Designing an antibody Fv against YtxJ

How can one protein surface complement both charged helices and a partly hydrophobic strand? That is the problem at this site on the bacillithiol system redox-active protein YtxJ, from Bacteroidota. Its charged groups need polar partners if they are to give up water, while its nonpolar groups need a close fit.

Target sequence: MKFLKSFFSKQEGEIATSELDWVQLTTEEQLSILDDASALHPQLIYKHSTQCGISSVILRNFSSKEGHPESGINYFVLDLLRYRNLSNAIAEKYGVTHQSPQILIIKDGLIVAHASHSGILEMDINEFA

Starting Fv: VH: EVQLVESGGGLVQPKGSLKLSCAASGFTFSNYIMNWVRQAPGKGLEWVARIMTKTMSYVTYYADSVKDRFTISRDDSQSMLYLQMNNLKTEDTAMYYCVRQNFNYWGQGTSVTVSS VL: DIQMTQSPASLSASVGETVTITCRASGNIKKRVAWFQQKQGKSPQLLVYNANYLKDGVPSRFSGSGSGTQYSLKINSLQPEDFGSYYCQHRTRKSSTFGGGTKLEIK

Backbone model:
Amino acid sequence: MKFLKSFFSKQEGEIATSELDWVQLTTEEQLSILDDASALHPQLIYKHSTQCGISSVILRNFSSKEGHPESGINYFVLDLLRYRNLSNAIAEKYGVTHQSPQILIIKDGLIVAHASHSGILEMDINEFA
Amino acid sequence: EVQLVESGGGLVQPKGSLKLSCAASGFTFSNYIMNWVRQAPGKGLEWVARIMTKTMSYVTYYADSVKDRFTISRDDSQSMLYLQMNNLKTEDTAMYYCVRQNFNYWGQGTSVTVSS
Amino acid sequence: DIQMTQSPASLSASVGETVTITCRASGNIKKRVAWFQQKQGKSPQLLVYNANYLKDGVPSRFSGSGSGTQYSLKINSLQPEDFGSYYCQHRTRKSSTFGGGTKLEIK
């Protein structure tokens, strides 16, 4: 039950206690800030469809799996249904064709990894810390 | 459609100065880190300079070969990138390319010849 | 600074052959390598980024590989349109250093 309560708490806003500290990515200003912050720490963007069961399952499994660093990486989730223009801006900025679901990892303003669908679960995030 | 168009190249004498421009269109220029890359005739590619966005306070980086002689700058309101080149040397003779952040878009280049 | 040593400097190969171009870094660059193709008189074109990601629209006969200090670009079943120059690039926040280049001539 702890996992379900943590998941619902994230949906209610600022309550955090889960495996990963997801930040909602909703603006191009945030995208510019995370791009600049990638000079200090890698930044991970998860493109998520909130009405897609497969995307939700992959997000849950990704969040709870092994292979995440304890610190030194920031995690962002983008709601594709609400922020399609931002999703398109990410694809244009980093030159990575949009997929759903998709993760992108940015370091030093550069795309350093991406994966889509079930390939998301295969990625060892520690490699980029 | 993303376009990068360089201009301002030409013939200049050693120790002279020249300012290159790059007009950007088809994207929100202010959101992108920008670069200059050059290529001497018959030679390889050489990265020259980089300028960050406003949120990074327009921080600049230079190759050692041009440091203290070249200045990269940008005007986000006009979507323009610049390269001020001072104290030019014959070794600076090259095609100069304007290049967007992840190097997936290049201009056609502008030619600079430094010769007595 | 990390130095990039690209080899060979020039290469002749026949249509249909498989060729490999190598780039060696003076230290571990953690796959932060891109590969470019430049045809005579044209701007460079990105082929591969982060060692092994193929840019969309690049033919699948191109592939990148490597880790640590050694990286390669492989061209399977070489085509006439593949001749030109190839460059590796190490990418960092402060710089984007190119290798010395490889001139590929199809013969």
């Amino acid at each position: 039950m702890k996992f379900l309560k943590s998941f619902f708490s994230k949906q209610e806003g600022e309550i955090a206690t889960s495996e990963l500290d997801w930040v909602q990515l909703t603006t191009e200003e945030q995208l510019s800030i995370l791009d600049d912050a990638s000079a200090l720490h890698p930044q991970l963007i998860y493109k998520h469809s909130t009405q897609c069961g497969i995307s939700s399952v992959i997000l849950r499994n990704f969040s709870s799996k092994e292979g995440h660093p304890e610190s030194g990486i920031n995690y962002f989730v983008l709601d594709l249904l609400r922020y399609r223009n931002l999703s398109n801006a990410i694809a244009e900025k980093y030159g990575v064709t949009h997929q759903s679901p998709q993760i992108l990892i940015i370091k030093d303003g550069l795309i350093v990894a991406h994966a889509s669908h079930s390939g998301i679960l295969e990625m060892d995030i520690n490699e980029f810390a | 459609e993303v376009q990068l168009v360089e201009s301002g190249g030409g013939l200049v004498q050693p120790k002279g100065s020249l300012k290159l421009s790059c007009a950007a269109s088809g994207f929100t220029f202010s959101n992108y880190i920008m670069n200059w890359v050059r290529q001497a005739p018959g030679k390889g590619l050489e990265w020259v300079a980089r300028i960050m966005t406003k949120t990074m306070s327009y921080v600049t980086y230079y190759a050692d070969s041009v440091k203290d002689r070249f200045t990269i700058s940008r005007d986000d309101s006009q979507s323009m990138l610049y390269l001020q080149m001072n104290n030019l040397k014959t070794e600076d003779t090259a095609m100069y390319y304007c290049v967007r952040q992840n190097f997936n878009y290049w201009g056609q280049g502008t030619s600079v010849t430094v010769s007595s | 600074d990390i130095q990039m040593t690209q080899s060979p400097a020039s290469l002749s190969a026949s249509v249909g052959e498989t060729v490999t171009i190598t780039c060696r870094a003076s230290g571990n660059i953690k796959k932060r390598v891109a590969w470019f193709q430049q045809k005579q008189g044209k701007s460079p074109q990105l082929l591969v980024y982060n060692a092994n990601y193929l840019k969309d629209g690049v033919p699948s006969r191109f592939s990148g590989s490597g880790s640590g200090t050694q990286y390669s670009l492989k061209i399977n079943s070489l085509q006439p349109e593949d001749f030109g120059s190839y460059y590796c690039q190490h990418r960092t926040r402060k710089s984007s250093t190119f290798g010395g280049g490889t001139k590929l001539e199809i013969k």

The prefixes H: and L: mark the binder's heavy and light chains, each numbered sequentially, and residue numbers without a prefix belong to the target. Every structure and binding effect here comes from computational prediction, and none is measured. Each round is compared with the parent sequence, the best design up to that point.

Round 1. For binding, replacing H:Arg100 with His, H:Asn104 with Ile and L:Tyr49 with Gln is predicted to be harmful. In the parent, H:Arg100 forms a salt bridge with Glu92, H:Asn104 grazes the target, and the framework residue L:Tyr49 lies against Ile111 and hydrogen bonds to His114. The variant cannot be placed reliably, so the loss of charge or aromatic surface is only a possible cause.

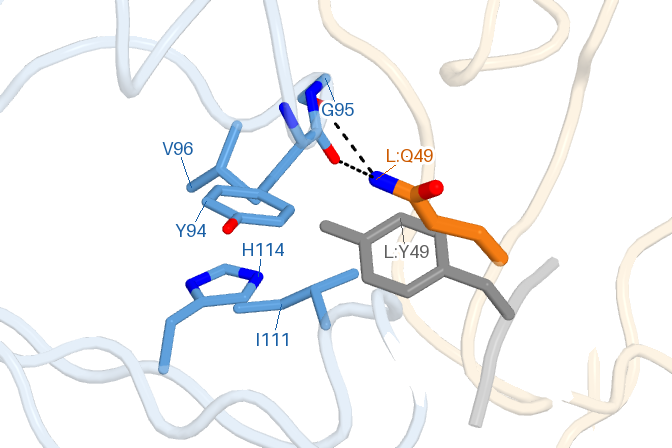
L:Tyr49 to Gln near Ile111 and His114, with the old side chain gray, the new one orange and target residues blue. The close-ups each come from a single predicted structure, whose polar contacts are dashed; the description keeps to bonds found in a majority of the models.

Round 2. Computationally, the binder carrying H:Arg100 to Tyr and L:Arg91 to Tyr binds less favorably than the parent. Tyrosine cannot reproduce the salt bridge to Glu92, though it could plausibly cover Leu110 as L:Arg91 does. The binding geometry is uncertain, and the two effects cannot be separated.

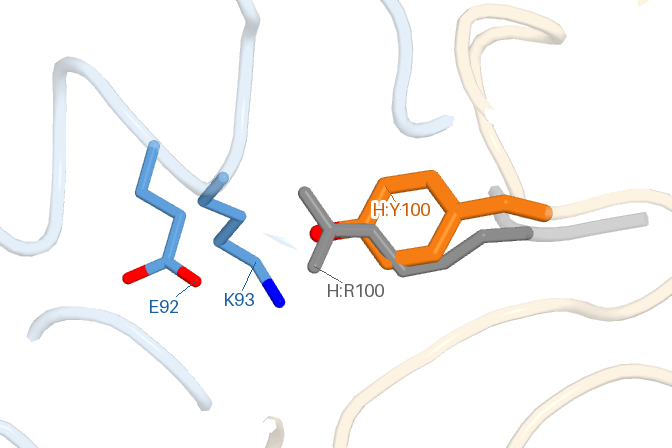
H:Arg100 to Tyr beside Glu92 and Lys93.

Round 3. With H:Tyr32 to His and H:Arg100 to Tyr, predicted affinity falls. The parent's H:Tyr32, in CDR-H1, rests against Lys93, and no dependable model shows what histidine does there. Every setback so far removes H:Arg100, which suggests that this CDR-H3 residue matters, although it never changes alone.

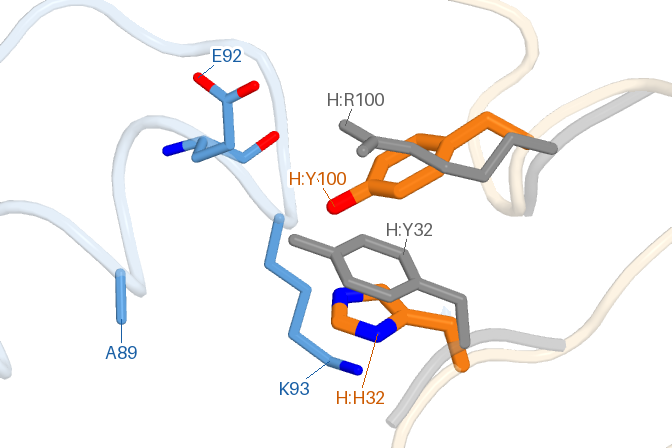
H:Tyr32 to His and H:Arg100 to Tyr near Ala89, Glu92 and Lys93.

Round 4. The replacements H:Asn102 to Arg and L:Tyr53 to His compromise predicted affinity. H:Asn102 hydrogen bonds to the backbone of Lys93 and Ile111, while L:Tyr53 covers Ala113 and His114. Arginine may be too long for a spot so near the target's main chain, but the variant's placement is too doubtful to tell.

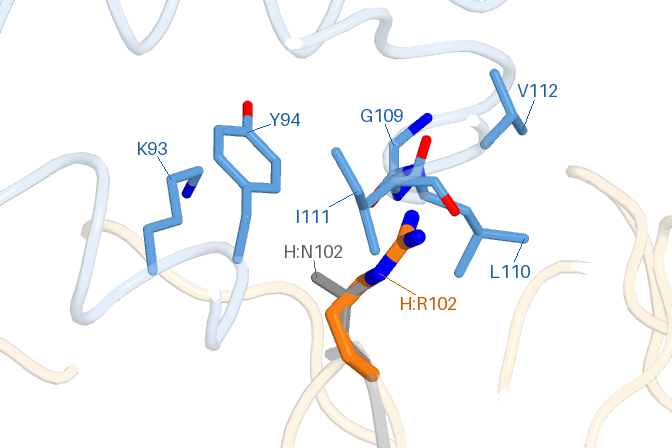
H:Asn102 to Arg near Lys93 and Ile111, with the variant overlaid on the parent's pose.

Round 5. Taken together, H:Tyr32 to Leu and L:Arg91 to Tyr appear to favor binding in the model, and both are carried forward. Leucine keeps the contact with Lys93, and tyrosine keeps that with Leu110, arguably a better partner for a ring than for a charge. H:Phe27 and H:Thr28 now reach Glu92. Meanwhile H:Thr53 and H:Thr55 lose their hydrogen bonds to Asp36, and H:Arg100 loses its salt bridge, so that bridge is evidently dispensable.

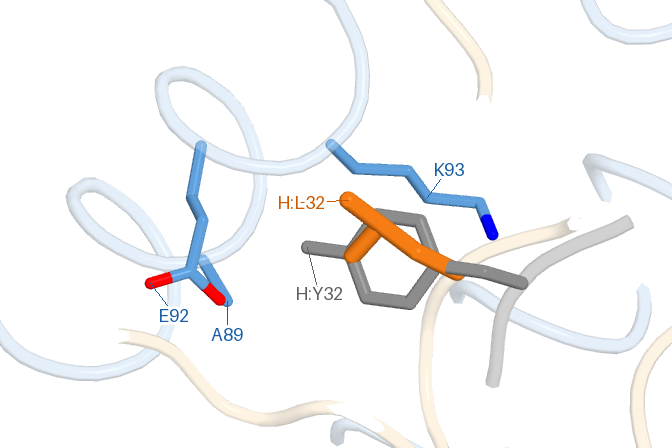
H:Tyr32 to Leu near Ala89, Glu92 and Lys93.

Round 6. Under H:Gly26 to Leu, H:Met56 to Gln and L:Val33 to Leu, the interface is expected to become stronger, and this variant becomes the parent. Methionine merely lies against Asp35 and Asp36, whereas glutamine hydrogen bonds to both. Neither new leucine makes lasting target contact, so the CDR-H2 amide is the likeliest contributor, though indirect effects remain possible. The H:Thr28 side chain also gains a hydrogen bond to Glu92.

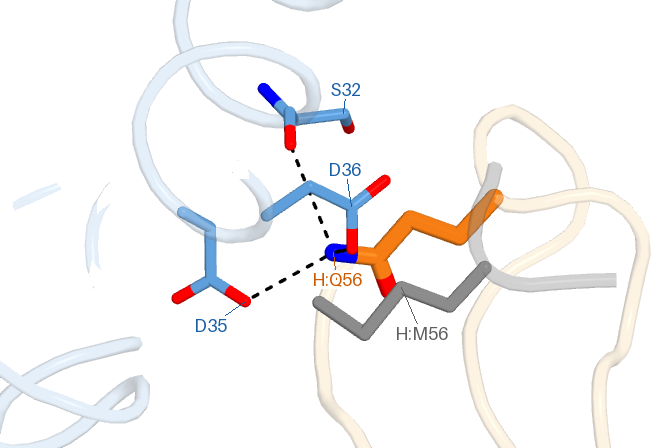
H:Met56 to Gln beside Ser32, Asp35 and Asp36.

Round 7. For binding, the combination of H:Phe27 to Ile, H:Thr28 to Pro and H:Ile33 to Phe is predicted to be very harmful. The parent's H:Phe27 leans on Glu92, and H:Thr28 bonds to it through backbone and side chain. Proline has neither a backbone NH nor a hydroxyl, and phenylalanine adds bulk where H:Ile33 only brushes Asp35. Either could matter, but no trustworthy complex emerges.

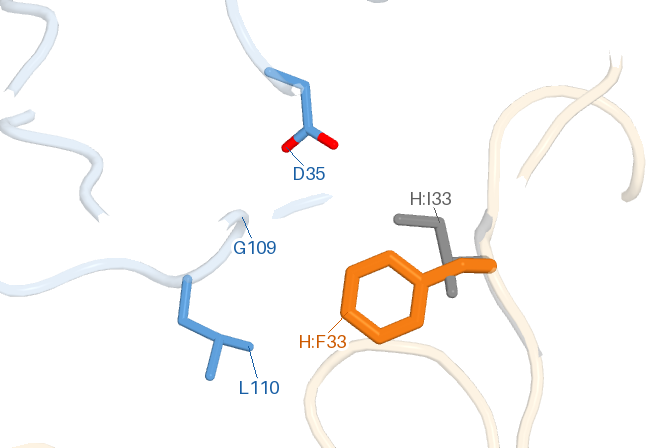
H:Ile33 to Phe near Asp35, Gly109 and Leu110.

Round 8. Computationally, the binder carrying H:Asn31 to Ser, H:Leu32 to Phe and H:Gln56 to Met binds far less favorably than the parent. Serine preserves the backbone bond to Lys93, and phenylalanine touches Glu92 and Lys93, but methionine gives up the hydrogen bonds to Asp35 and Asp36. H:Phe27 and H:Thr28 also lose Glu92, perhaps because the larger ring shifts their loop. The H:Arg100 salt bridge returns without rescuing the design.

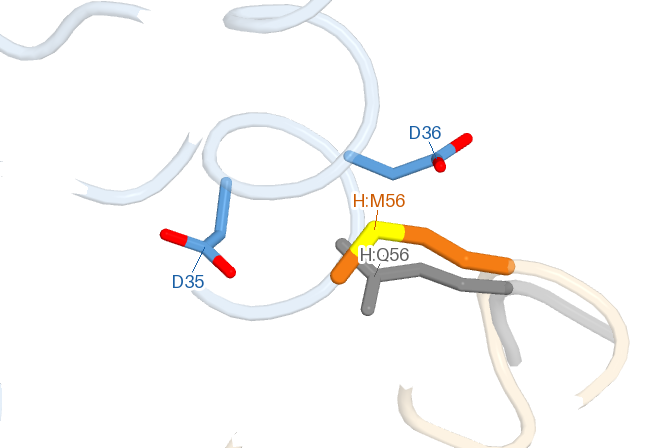
H:Gln56 to Met beside Asp35 and Asp36, with the parent overlaid on the variant's pose.

Round 9. With H:Thr55 to Leu and L:Tyr91 to Trp, predicted affinity rises, and both replacements are kept. Leucine trades a hydrogen bond to Ser32 for broader contact with Glu28, Glu29 and Ser32; even glutamates offer methylene groups to rest against. Tryptophan, in CDR-L3, stays on Leu110 but leaves Asp108, which L:Arg93 now engages through a backbone hydrogen bond. Better nonpolar fit at either position may explain the gain.

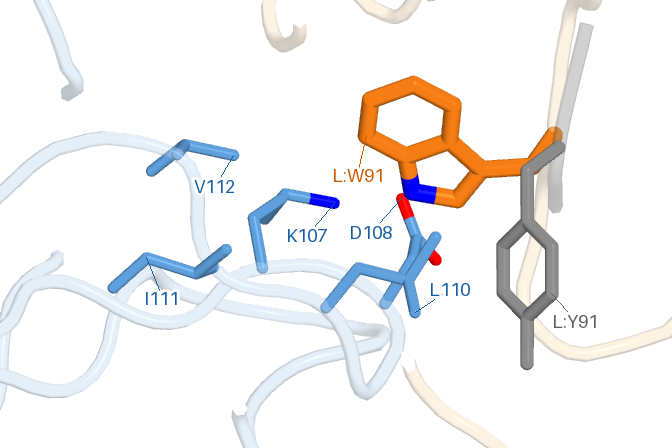
L:Tyr91 to Trp near Asp108, Leu110 and Val112.

Round 10. The replacements H:Gln56 to Met, L:Leu33 to Val and L:Trp91 to Tyr severely compromise predicted affinity. They remove the amide that bonds to Asp35 and Asp36, shrink a residue with no lasting target contact, and put a smaller ring at the position facing Leu110. Each restored residue has served in an earlier parent, so context probably matters, but the variant's geometry is too uncertain to show how.

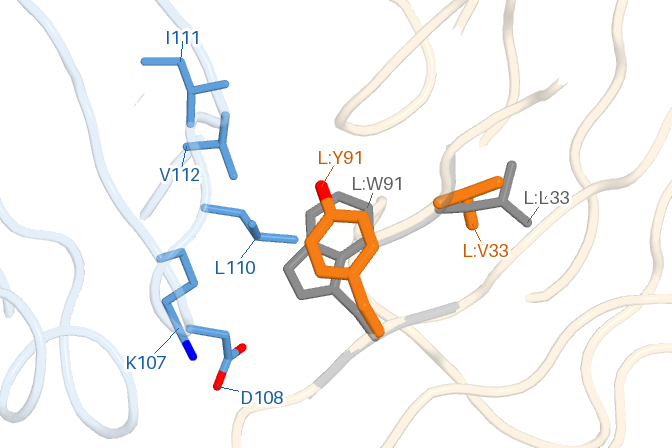
L:Trp91 to Tyr and L:Leu33 to Val, with Asp108, Leu110 and Val112 drawn and the variant overlaid on the parent's pose.

Round 11. Taken together, H:Thr53 to Ala and L:Tyr53 to Ile appear to disfavor binding strongly in the model. H:Thr53 only skims Ser32 and Lys93, while L:Tyr53, in CDR-L2, lies against Ala113 and Phe128. A branched side chain may be a poor substitute for that flat ring, though no reliable structure supports the inference.

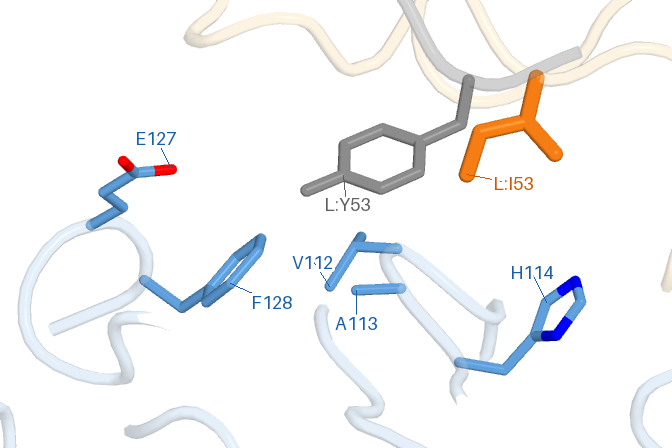
L:Tyr53 to Ile near Ala113, His114 and Phe128.

Round 12. Under L:Asp56 to Tyr and L:Arg93 to Ser, the interface is expected to become much weaker. L:Asp56 has no persistent contact in the parent, whereas L:Arg93 forms a salt bridge with Asp36 and touches Ala39. The new arrangement is unresolved, but serine lacks both the reach and the charge for that role.

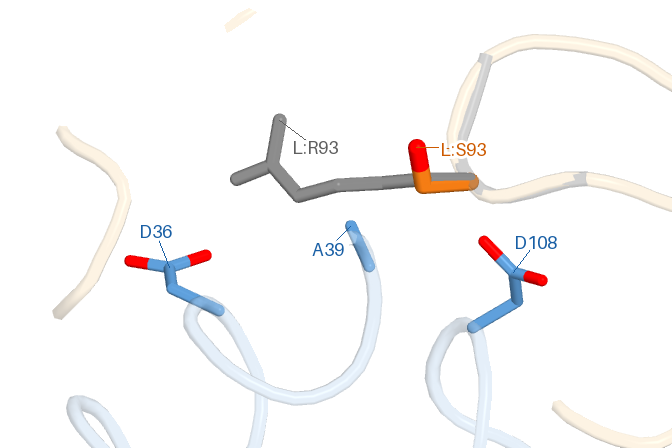
L:Arg93 to Ser near Asp36, Ala39 and Asp108, with the variant overlaid on the parent's pose.

Round 13. For binding, H:Thr28 to Arg together with H:Gln56 to His is predicted to be very harmful. Both disturb hydrogen bonds to carboxylates, at Glu92 and at Asp35 and Asp36 respectively. Arginine looks attractive beside glutamate, but short polar contacts may depend more on geometry than on charge. The model cannot settle on a complex that would test this.

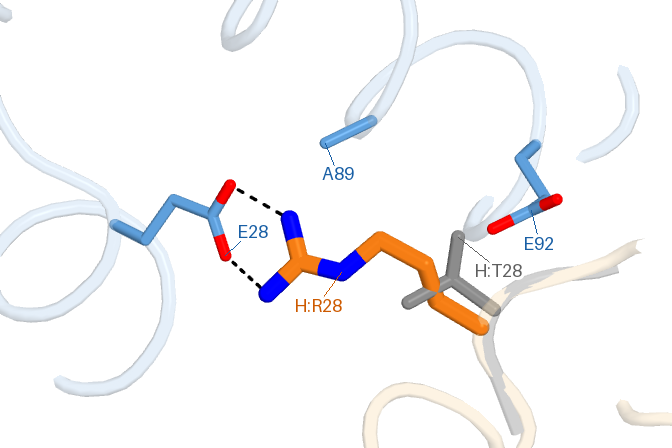
H:Thr28 to Arg near Glu28, Ala89 and Glu92.

Round 14. Computationally, the binder carrying H:Phe103 to Met and L:Arg93 to Asp binds far less favorably than the parent. H:Phe103 hardly reaches Leu110, while the charge reversal exchanges Asp36's salt-bridge partner for a carboxylate, with Asp108 also nearby. Repulsion is plausible, although the variant's position is undetermined.

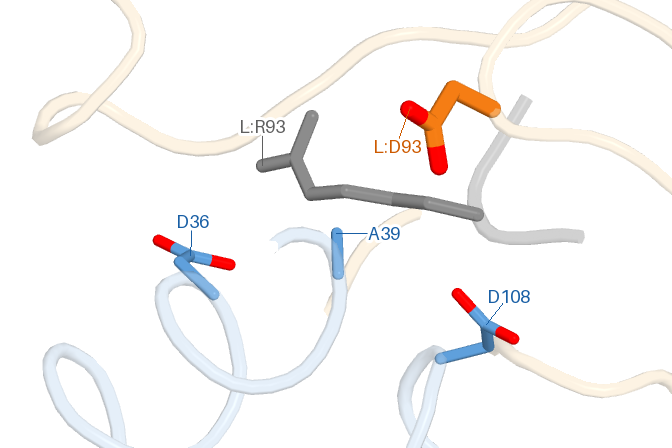
L:Arg93 to Asp near Asp36, Ala39 and Asp108.

Round 15. With H:Leu55 to Ile and L:Tyr49 to Phe, predicted affinity falls. Isoleucine retains Glu29 and Ser32 but loses Glu28. Phenylalanine still touches Ile111 and His114, but loses Val112 and has no hydroxyl to bond with the histidine. H:Gln56 also loses its hydrogen bond to Asp36. Even conservative replacements seem able to disturb the fit.

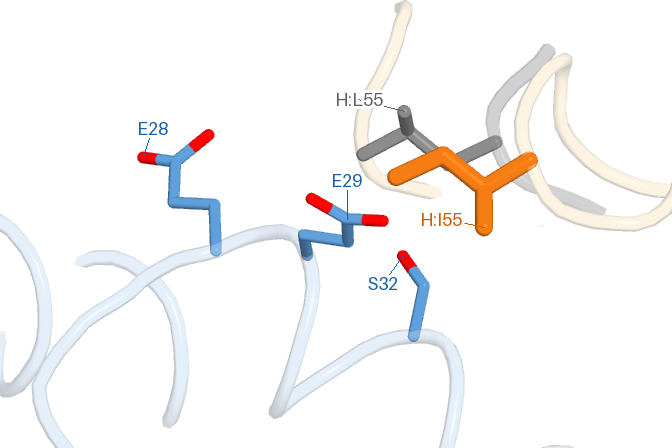
H:Leu55 to Ile beside Glu28, Glu29 and Ser32.

Round 16. The replacements H:Gln56 to Met, L:Thr92 to Glu and L:Arg93 to Tyr greatly compromise predicted affinity. Methionine touches Asp35 and Asp36 without hydrogen bonding, and glutamate makes no lasting contact where threonine grazed Asp108. Tyrosine offers Asp36 a neutral hydrogen bond in place of the salt bridge. The acidic patch is probably left poorly compensated.

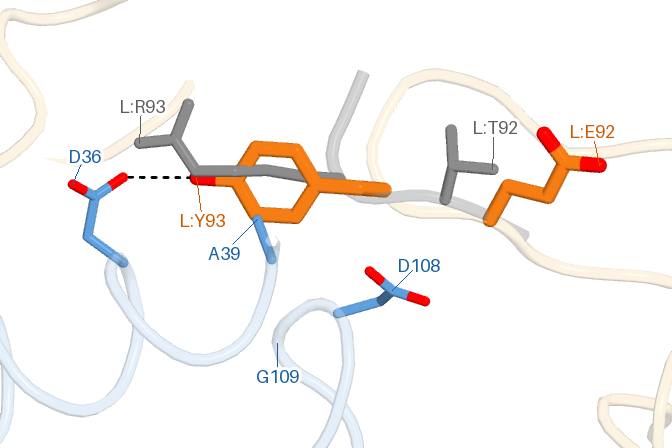
L:Arg93 to Tyr and L:Thr92 to Glu near Asp36, Ala39 and Asp108.

The best design is that of round 9, which carries H:Leu26, H:Leu32, H:Leu55, H:Gln56, L:Leu33 and L:Trp91. It is predicted to bind far better than the starting Fv, with moderate confidence in the modelled interface.

Final Fv: VH: EVQLVESGGGLVQPKGSLKLSCAASLFTFSNLIMNWVRQAPGKGLEWVARIMTKLQSYVTYYADSVKDRFTISRDDSQSMLYLQMNNLKTEDTAMYYCVRQNFNYWGQGTSVTVSS VL: DIQMTQSPASLSASVGETVTITCRASGNIKKRLAWFQQKQGKSPQLLVYNANYLKDGVPSRFSGSGSGTQYSLKINSLQPEDFGSYYCQHWTRKSSTFGGGTKLEIK

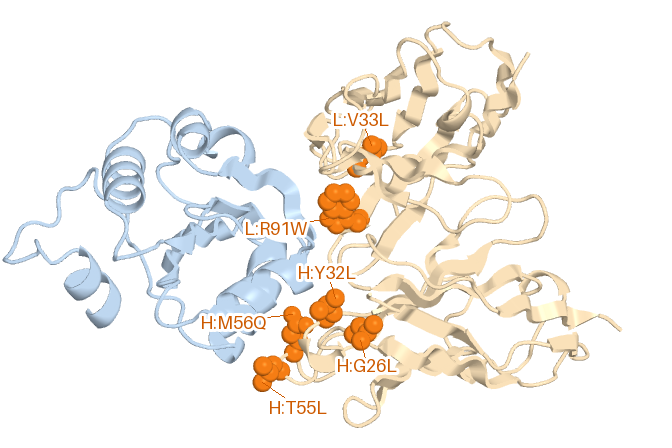
The whole final complex, with the target pale blue, the binder pale orange and side chains that differ from the start as orange spheres.

Because replacements always come in groups, the preferences at individual positions are inferences. At Asp35 and Asp36, the predictions favor an amide at H:56 and a long cation at L:93, supported by the unchanged H:Gln101. At Glu92 and Lys93, they favor a small hydrogen-bonding residue at H:28, leucine at H:32, and asparagine against the target backbone at H:102. Leucine at H:55 suits the helix bearing Glu28 and Ser32. Along the stretch from Leu110 to His114, they favor aromatics: tryptophan at L:91 and tyrosine at L:49 and L:53. They argue against removing the charge at L:93, returning H:56 to methionine, putting proline or arginine at H:28, and replacing H:Arg100, even though its salt bridge is absent from the best design.